# Point mutants of a nanobody against a DUF3421 domain-containing protein

Target, a DUF3421 domain-containing protein from Agaricomycetes: MEEDYKTDKCPPPPYPHRPPPSGTRIPLQLNSAFPDLAHTNKPACYDADGVSPVFIGSAIFQRSVHPCKIAPHLPIPCRVPYGSAEVEHDGRYDLLPFDPVTMEWVPTSHGRIPHNRDPVAGGYEENGQHLYHAMGRVNGTWVPGKTGEHLEGCNVAFGGGEHIIRNDYEILCWRSAYLSGEK

Starting nanobody, numbered sequentially along the chain: QVQLVESGGGLVQPGGSLRLSCAASGFSFSGLSMTWVRQAPGKGPEWIATIFSDGGTEYDDSTKGRFTISRDNAKNTLYLQMTSLKPEDTALYYCAKPLLSRTGVRALEFEYRGPGTQVTVSS

Predicted complex (target, then binder):
Amino acid sequence: MEEDYKTDKCPPPPYPHRPPPSGTRIPLQLNSAFPDLAHTNKPACYDADGVSPVFIGSAIFQRSVHPCKIAPHLPIPCRVPYGSAEVEHDGRYDLLPFDPVTMEWVPTSHGRIPHNRDPVAGGYEENGQHLYHAMGRVNGTWVPGKTGEHLEGCNVAFGGGEHIIRNDYEILCWRSAYLSGEK
Amino acid sequence: QVQLVESGGGLVQPGGSLRLSCAASGFSFSGLSMTWVRQAPGKGPEWIATIFSDGGTEYDDSTKGRFTISRDNAKNTLYLQMTSLKPEDTALYYCAKPLLSRTGVRALEFEYRGPGTQVTVSS
Repeated sequence: MEEDYKTDKCPPPPYPHRPPPSGTRIPLQLNSAFPDLAHTNKPACYDADGVSPVFIGSAIFQRSVHPCKIAPHLPIPCRVPYGSAEVEHDGRYDLLPFDPVTMEWVPTSHGRIPHNRDPVAGGYEENGQHLYHAMGRVNGTWVPGKTGEHLEGCNVAFGGGEHIIRNDYEILCWRSAYLSGEK
Repeated sequence: QVQLVESGGGLVQPGGSLRLSCAASGFSFSGLSMTWVRQAPGKGPEWIATIFSDGGTEYDDSTKGRFTISRDNAKNTLYLQMTSLKPEDTALYYCAKPLLSRTGVRALEFEYRGPGTQVTVSS
């Protein structure tokens, strides 16, 4: 049974043999040191320089939570595709360590949830519409970001802007075998 | 094309209250931290408070408990509720979008700032 990563307040409920829908996350904020990479050293991708590791996470806003990229080499690491910009996030966010045993990137387009797959919960809009982690390409560079049915695509933050990618991007999903044999 | 326009200043008696507003346009207001700063004649600028994109707040000790920063993202408006005003609160008050660094929000370095609104507290 996998180690249960931090729950905040109540005694943890009996853990079912399924992961939390959002996975186990490491909370961060603007002045946090990036965690010791011994257990988080699998980056989601590399930045345009080909060497700087980039990670996935979710940024907390007042009434919404948005999947984002975390680039520890940047002065402001958390970059969010939000409001037609690459937002340098100054609030709380979380790091989602990528675990290839339990998770995988799945090709999709136009905001679709792949058939018979369960996406990792990444956040939500102010109106409650679900957001999921996505990986899109801008000028040959993979960039973590967000997707959802209402977005009809994948939104990523790169070069100061928010880029909308309709096709040939990926959504983060739980592996079917990991969900304890459930399809 | 960024604009920050403060309002709500004026003349008020000691012990009184005022609510300042800062109307923002031309940038992604709801996704960014905003700050209030004041400057009295002949003095350097003083940081008052910051509200972060996640709704968290921080205050300078000199006004903590008397001043409250808030925002209404639907109206792109920042507020400063001031109570128990004292003559030493007399200053030009302005809102700003602060610069960020890895160590935190810069207290007195701004990407954008407004022209300010005058608050005068006289006995």

All structures and binding outcomes described here were computed, and none was measured.

## Gly31 to Lys

The predicted effect of mutating Gly31 to Lys was weaker binding, so the starting design remained the parent, the best design so far. Gly31, in CDR1, lightly touched target Phe61, Tyr82 and Val87. The mutant could not be placed reliably, perhaps because these residues leave little room for a side chain.

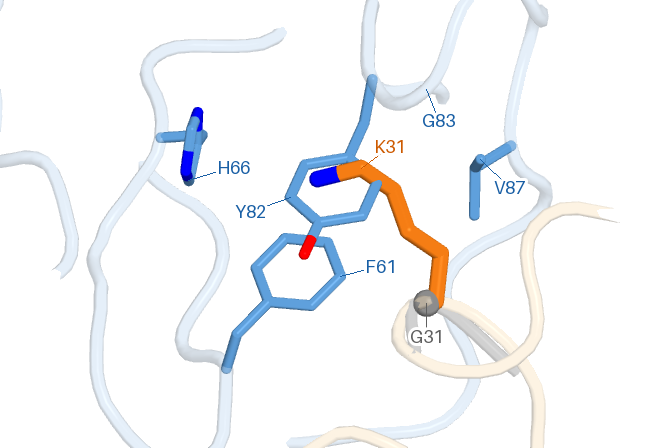
Gly31 to Lys, overlaid on the parent's pose, with the old residue in gray, the new in orange, and target Phe61, Tyr82, Val87 and neighbors in blue. These views use one predicted model apiece and draw its polar contacts as dashes; the discussion ignores those that don't recur across predictions.

## Ser53 to Gly

Judged against the parent, the Ser53 to Gly mutant's predicted hold on the target was far looser. In CDR2, Ser53 had hydrogen-bonded to target Asp90 through both its hydroxyl and its backbone, and had paired backbone to backbone with target Gln62. The mutant had no dependable pose. Glycine removes the hydroxyl and frees the backbone, either of which could undo this network.

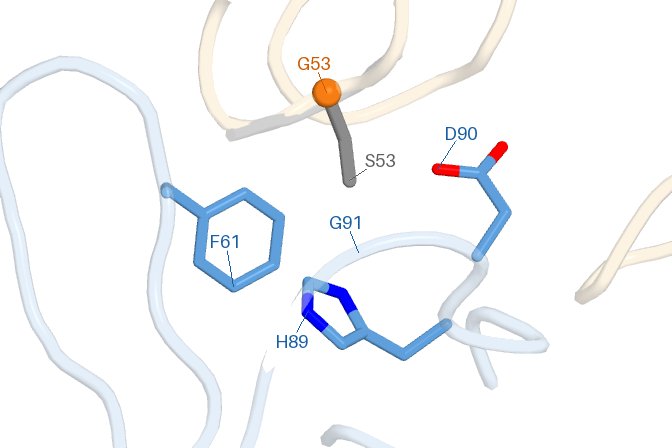
Ser53 to Gly, overlaid on the parent's pose, with target Phe61, His89, Asp90 and Gly91.

## Ser53 to Met

Ser53 to Met, when placed in the parent, shifted predicted binding very unfavorably, and no credible complex emerged. Methionine cannot donate serine's side-chain hydrogen bond to target Asp90, and it is probably too long for a site where the two backbones meet.

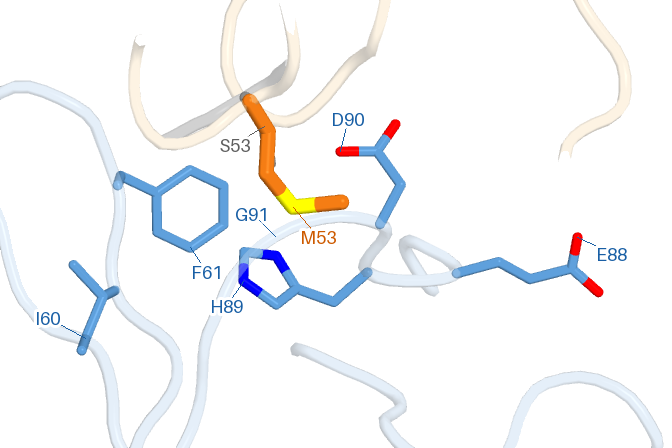
Ser53 to Met, overlaid on the parent's pose, with target Ile60, Phe61 and Glu88 through Gly91.

## Asp54 to Tyr

The expected effect of Asp54 to Tyr was neither stronger nor weaker binding, and the parent was retained. Asp54, in CDR2, had rested against target Ile60, Phe61 and Gly91 while engaging target Arg92 through a salt bridge and a hydrogen bond to its backbone. Tyrosine instead lay against target Asp90 and Gly91. Elsewhere, binder Ser28 gained contact with target Gly83, and binder Arg102 gained hydrogen bonds to the backbones of target Asn31 and Pro75. These additions may have offset the lost charge pair.

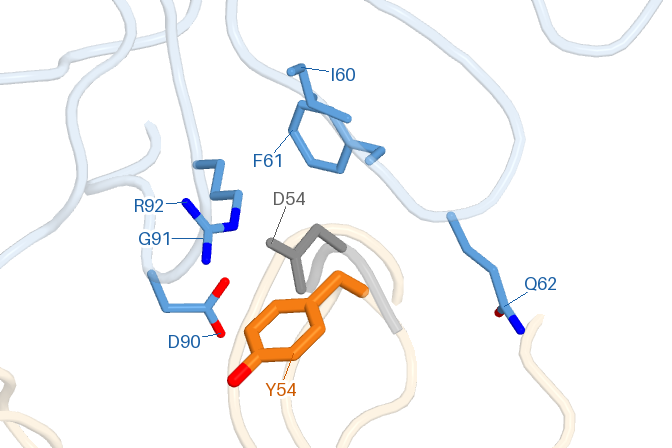
Asp54 to Tyr, with target Ile60, Phe61, Asp90, Gly91 and Arg92.

## Arg102 to Leu

Compared with the parent, the Arg102 to Leu mutant had a much looser computed hold on the target. Arg102, in CDR3, had lain against target Pro75 and hydrogen-bonded to the backbones of target Pro72 and Leu74. The mutant's position was uncertain. Backbone carbonyls in a loop suit a long hydrogen-bond donor, a role that leucine presumably could not replace with nonpolar contact.

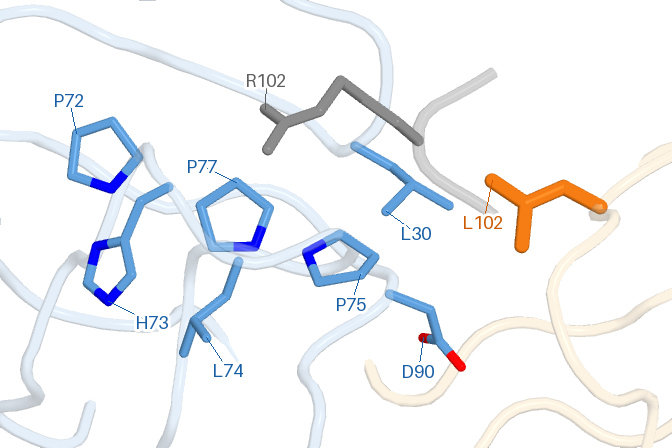
Arg102 to Leu, overlaid on the parent's pose, with target Pro72, His73, Leu74 and Pro75.

## Leu100 to His

Introducing Leu100 to His into the parent shifted modelled binding sharply for the worse and left no trustworthy pose. Leu100, in CDR3, had nestled against target Ile76, Glu88 and Asp90. Despite the two acids, this site may favor an aliphatic group that can cover Ile76, which a polar ring would do poorly.

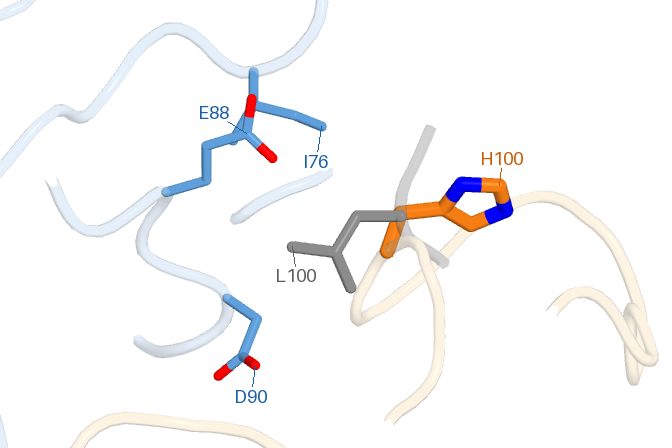
Leu100 to His, overlaid on the parent's pose, with target Ile76, Glu88 and Asp90.

## Ser53 to Asp

The predicted effect of Ser53 to Asp was much weaker binding, with no well-defined complex. The mutation replaced a hydroxyl bonded to target Asp90 with a carboxylate, so charge repulsion probably compounded the loss of the donor.

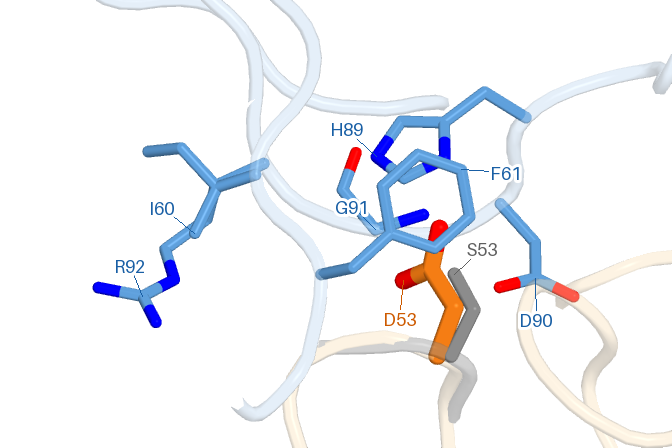
Ser53 to Asp, overlaid on the parent's pose, with target Phe61, Asp90, Gly91 and Arg92.

## Phe52 to Arg

Judged against the parent, the Phe52 to Arg mutant's predicted hold was firmer, and it became the new parent. Phe52, in CDR2, had only grazed target Asp90, whereas arginine settled against it. A flexible, positive side chain plausibly suits this acidic residue better than an aromatic ring does, although no salt bridge appeared in the model.

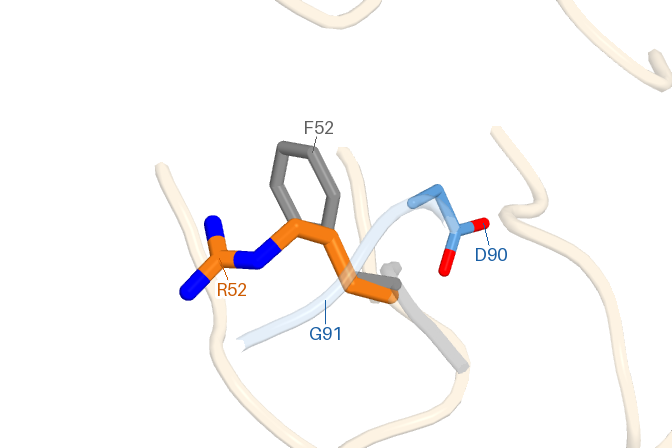
Phe52 to Arg, with target Asp90 and Gly91.

## Ser53 to Arg

Ser53 to Arg, when placed in the parent carrying Arg52, shifted computed binding very unfavorably. Here Ser53 had touched target Phe61 as well as bonding to target Gln62 and Asp90. The mutant could not be positioned with confidence, suggesting that a charge complementary to Asp90 could not make up for losing serine's compact fit.

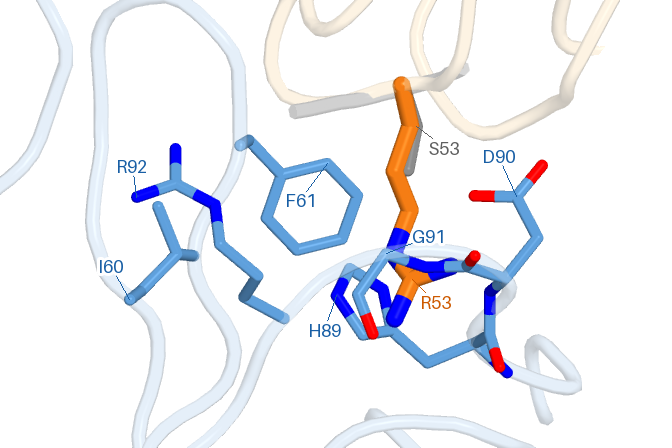
Ser53 to Arg, overlaid on the parent's pose, with target Ile60, Phe61, Asp90 and Arg92.

## Gly55 to Gln

The expected effect of Gly55 to Gln was far weaker binding, without a reliable pose. Gly55, in CDR2, had made only glancing contact with target Gln62, too little to explain the loss. The turn carrying binder Ser53 and Asp54 may need a backbone conformation that glycine adopts most easily.

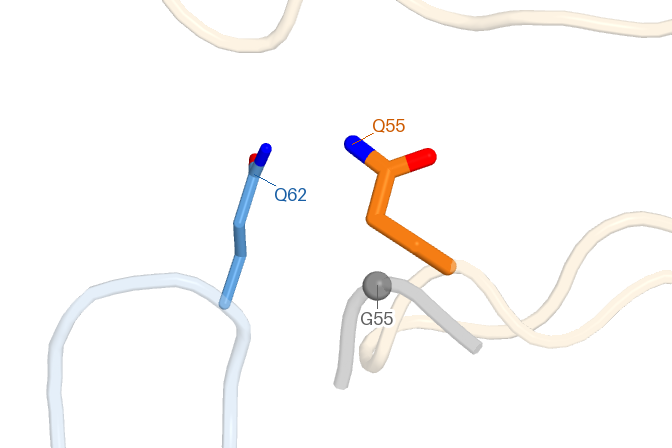
Gly55 to Gln, with target Gln62.

## Gly31 to Asn

Relative to the parent, the Gly31 to Asn mutant's modelled hold was looser. Where glycine had brushed target Phe61, Tyr82, Val87 and Asp90, asparagine pressed against Phe61 and hydrogen-bonded to Tyr82. However, binder Ser30 lost its own bond to Tyr82, and binder Asp54 lost its contact with Phe61. A side chain here seemed to make contacts at the expense of other binder residues, consistent with a crowded site.

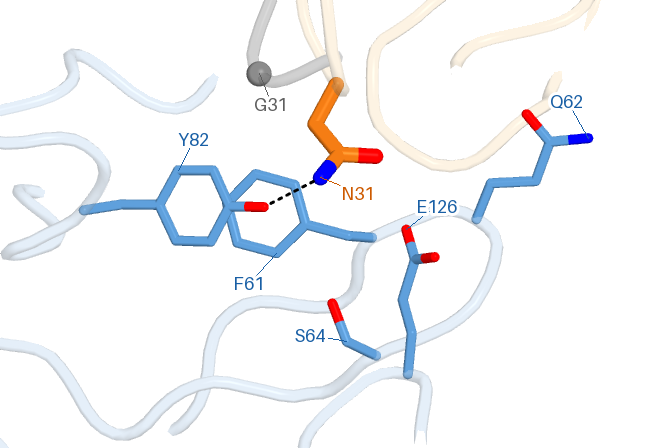
Gly31 to Asn, with target Phe61, Gln62, Ser64, Tyr82 and Glu126.

## Ser30 to Arg

Placing Ser30 to Arg in the parent shifted predicted binding unfavorably. Ser30, in CDR1, had hydrogen-bonded to target Tyr82. Arginine lay along that residue instead and formed a salt bridge with target Glu126. Surface salt bridges often contribute little, and this one may not have repaid the lost hydrogen bond and the cost of ordering a long side chain.

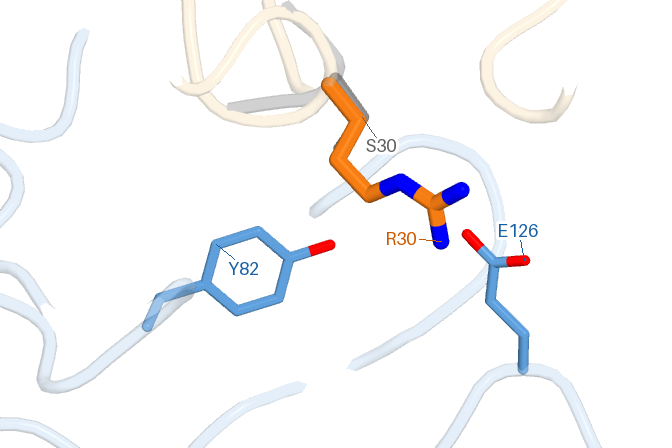
Ser30 to Arg, with target Tyr82 and Glu126.

## Leu100 to Asn

The computed effect of Leu100 to Asn was much weaker binding. Leucine had fitted against target Ile76, Glu88 and Asp90, but the mutant gave no convincing complex. Asparagine is similar in size but polar, so this result, like that for histidine, pointed to a need for nonpolar surface.

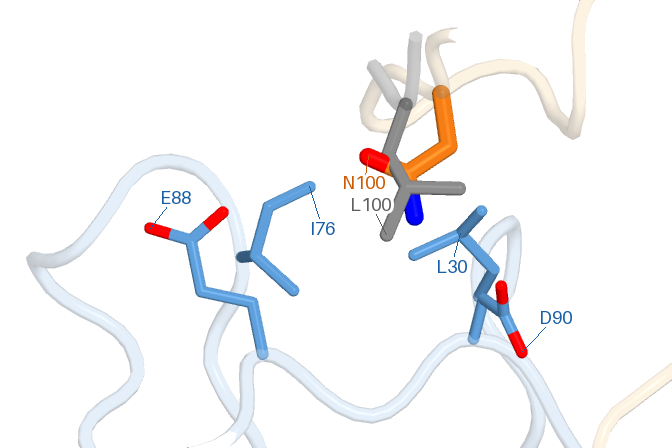
Leu100 to Asn, with target Leu30, Ile76, Glu88 and Asp90.

## Ser101 to Gly

Judged against the parent, the Ser101 to Gly mutant's expected hold was looser. Both residues only skimmed target Leu30 and Ile76, so the contacts did not explain the difference. Glycine may have made CDR3 more mobile between binder Leu100 and Arg102.

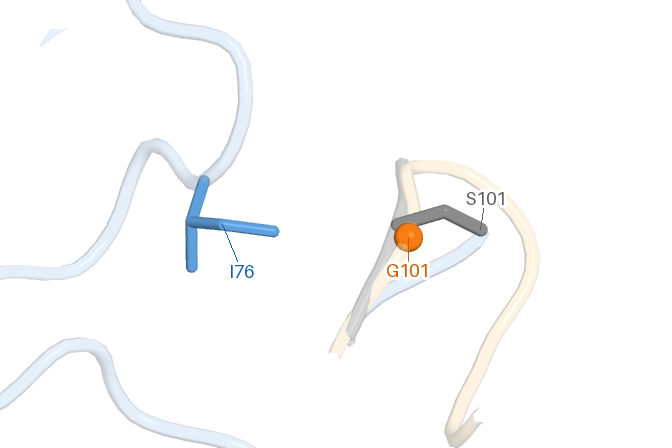
Ser101 to Gly, with target Ile76.

## Asp54 to Trp

Asp54 to Trp, when introduced into the parent, shifted modelled binding strongly for the worse. Tryptophan kept contact with target Phe61 and Gly91 but gave up target Ile60 and every interaction with target Arg92. Binder Ser53 also parted from Phe61, and framework Asn73 lost its hydrogen bond to target Gln62, although binder Arg102 gained contact with target Pro77. Because tyrosine had been tolerated without the salt bridge in the earlier parent, disruption by the larger ring seemed a likelier cause than lost charge alone.

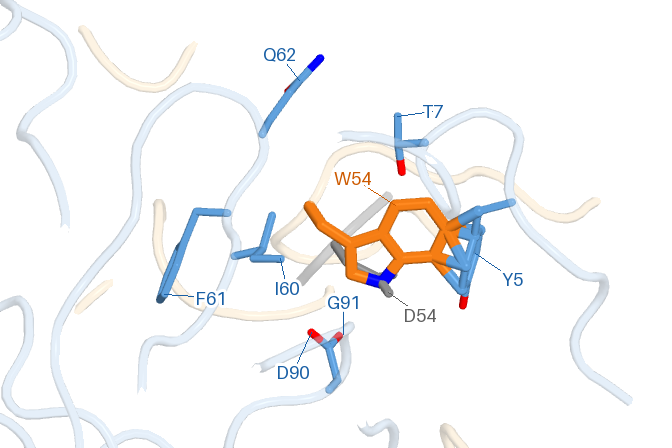
Asp54 to Trp, with target Ile60, Phe61, Gln62, Asp90 and Gly91.

## Ser28 to Leu

The predicted effect of Ser28 to Leu was stronger binding, and the mutation was carried forward with Arg52. Ser28, in CDR1, had scarcely reached target Tyr82 and Gly83, whereas leucine sat against both. The larger nonpolar side chain probably covered aromatic and backbone surface that serine had left exposed.

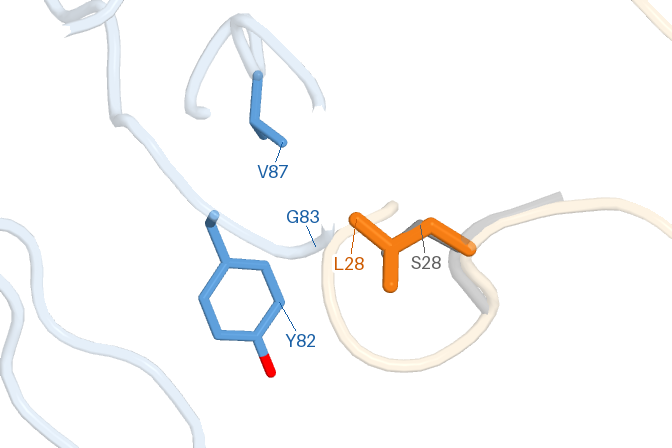
Ser28 to Leu, with target Tyr82, Gly83 and Val87.

## Ser53 to Tyr

Compared with the parent carrying Leu28 and Arg52, the Ser53 to Tyr mutant had a far looser predicted hold, and its placement was unresolved. Tyrosine retains a hydroxyl, but at the end of a bulky ring that presumably could not reproduce serine's fit among target Phe61, Gln62 and Asp90.

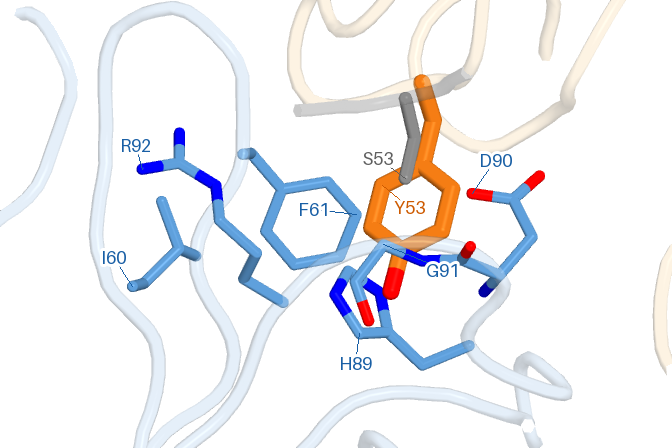
Ser53 to Tyr, overlaid on the parent's pose, with target Phe61, His89, Asp90 and Gly91.

## Leu32 to His

Leu32 to His, when placed in the parent, shifted computed binding favorably and was kept. Leu32, in CDR1, had marginal contact with target Asp90, and histidine only lightly touched target Val87 and Asp90. These contacts did not account for the gain, though a polar ring may be better suited to the vicinity of the carboxylate.

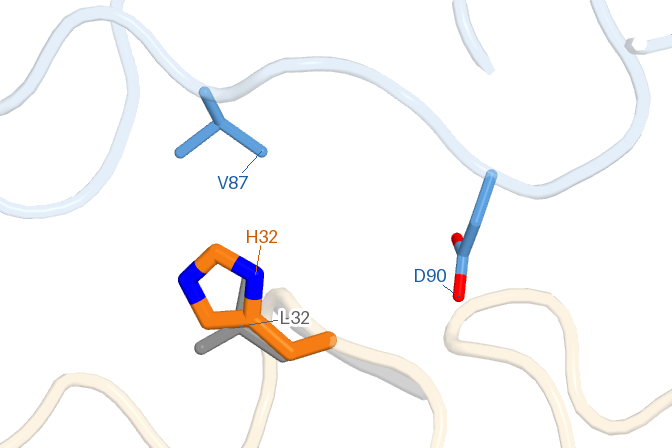
Leu32 to His, with target Val87 and Asp90.

## Final design and predicted preferences

The best design combined Ser28 to Leu, Leu32 to His and Phe52 to Arg. It was predicted to bind far better than the starting nanobody, and its interface was modelled with confidence.

Final sequence: QVQLVESGGGLVQPGGSLRLSCAASGFLFSGHSMTWVRQAPGKGPEWIATIRSDGGTEYDDSTKGRFTISRDNAKNTLYLQMTSLKPEDTALYYCAKPLLSRTGVRALEFEYRGPGTQVTVSS

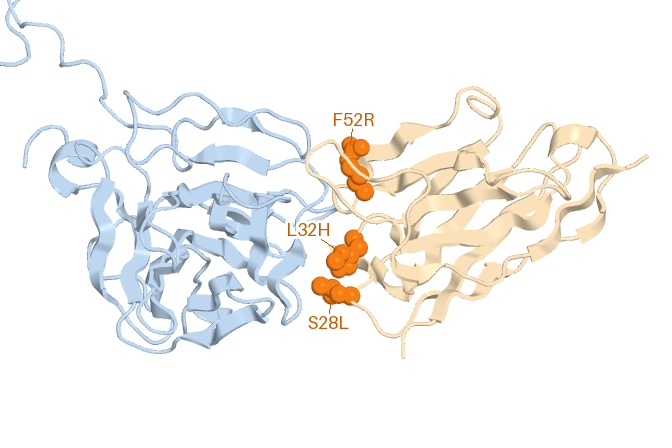
The final complex, with the target in pale blue, the binder in pale orange, and the side chains of binder Leu28, His32 and Arg52 as orange spheres.

The predictions favored a binder built around target Asp90, with hydrogen bonds from Ser33 and Ser53, arginine alongside at position 52 and histidine nearby at 32. In CDR3, they favored an aliphatic side chain at 100 against target Ile76, and a long donor such as arginine at 102 for the backbones of target Pro72 and Leu74. Target Tyr82 was best served by leucine at binder position 28 and serine at 30. Binder Ser33 and Asn73, the latter bonded to target Gln62, were not varied, so their importance remained untested.

On the binder, the predictions disfavored every replacement tried for Ser53, polar residues at 100, leucine at 102, arginine at 30, the side chains added at Gly31 and Gly55, and glycine at 101. Position 54 accepted tyrosine in place of the aspartate that paired with target Arg92, but not the bulkier tryptophan.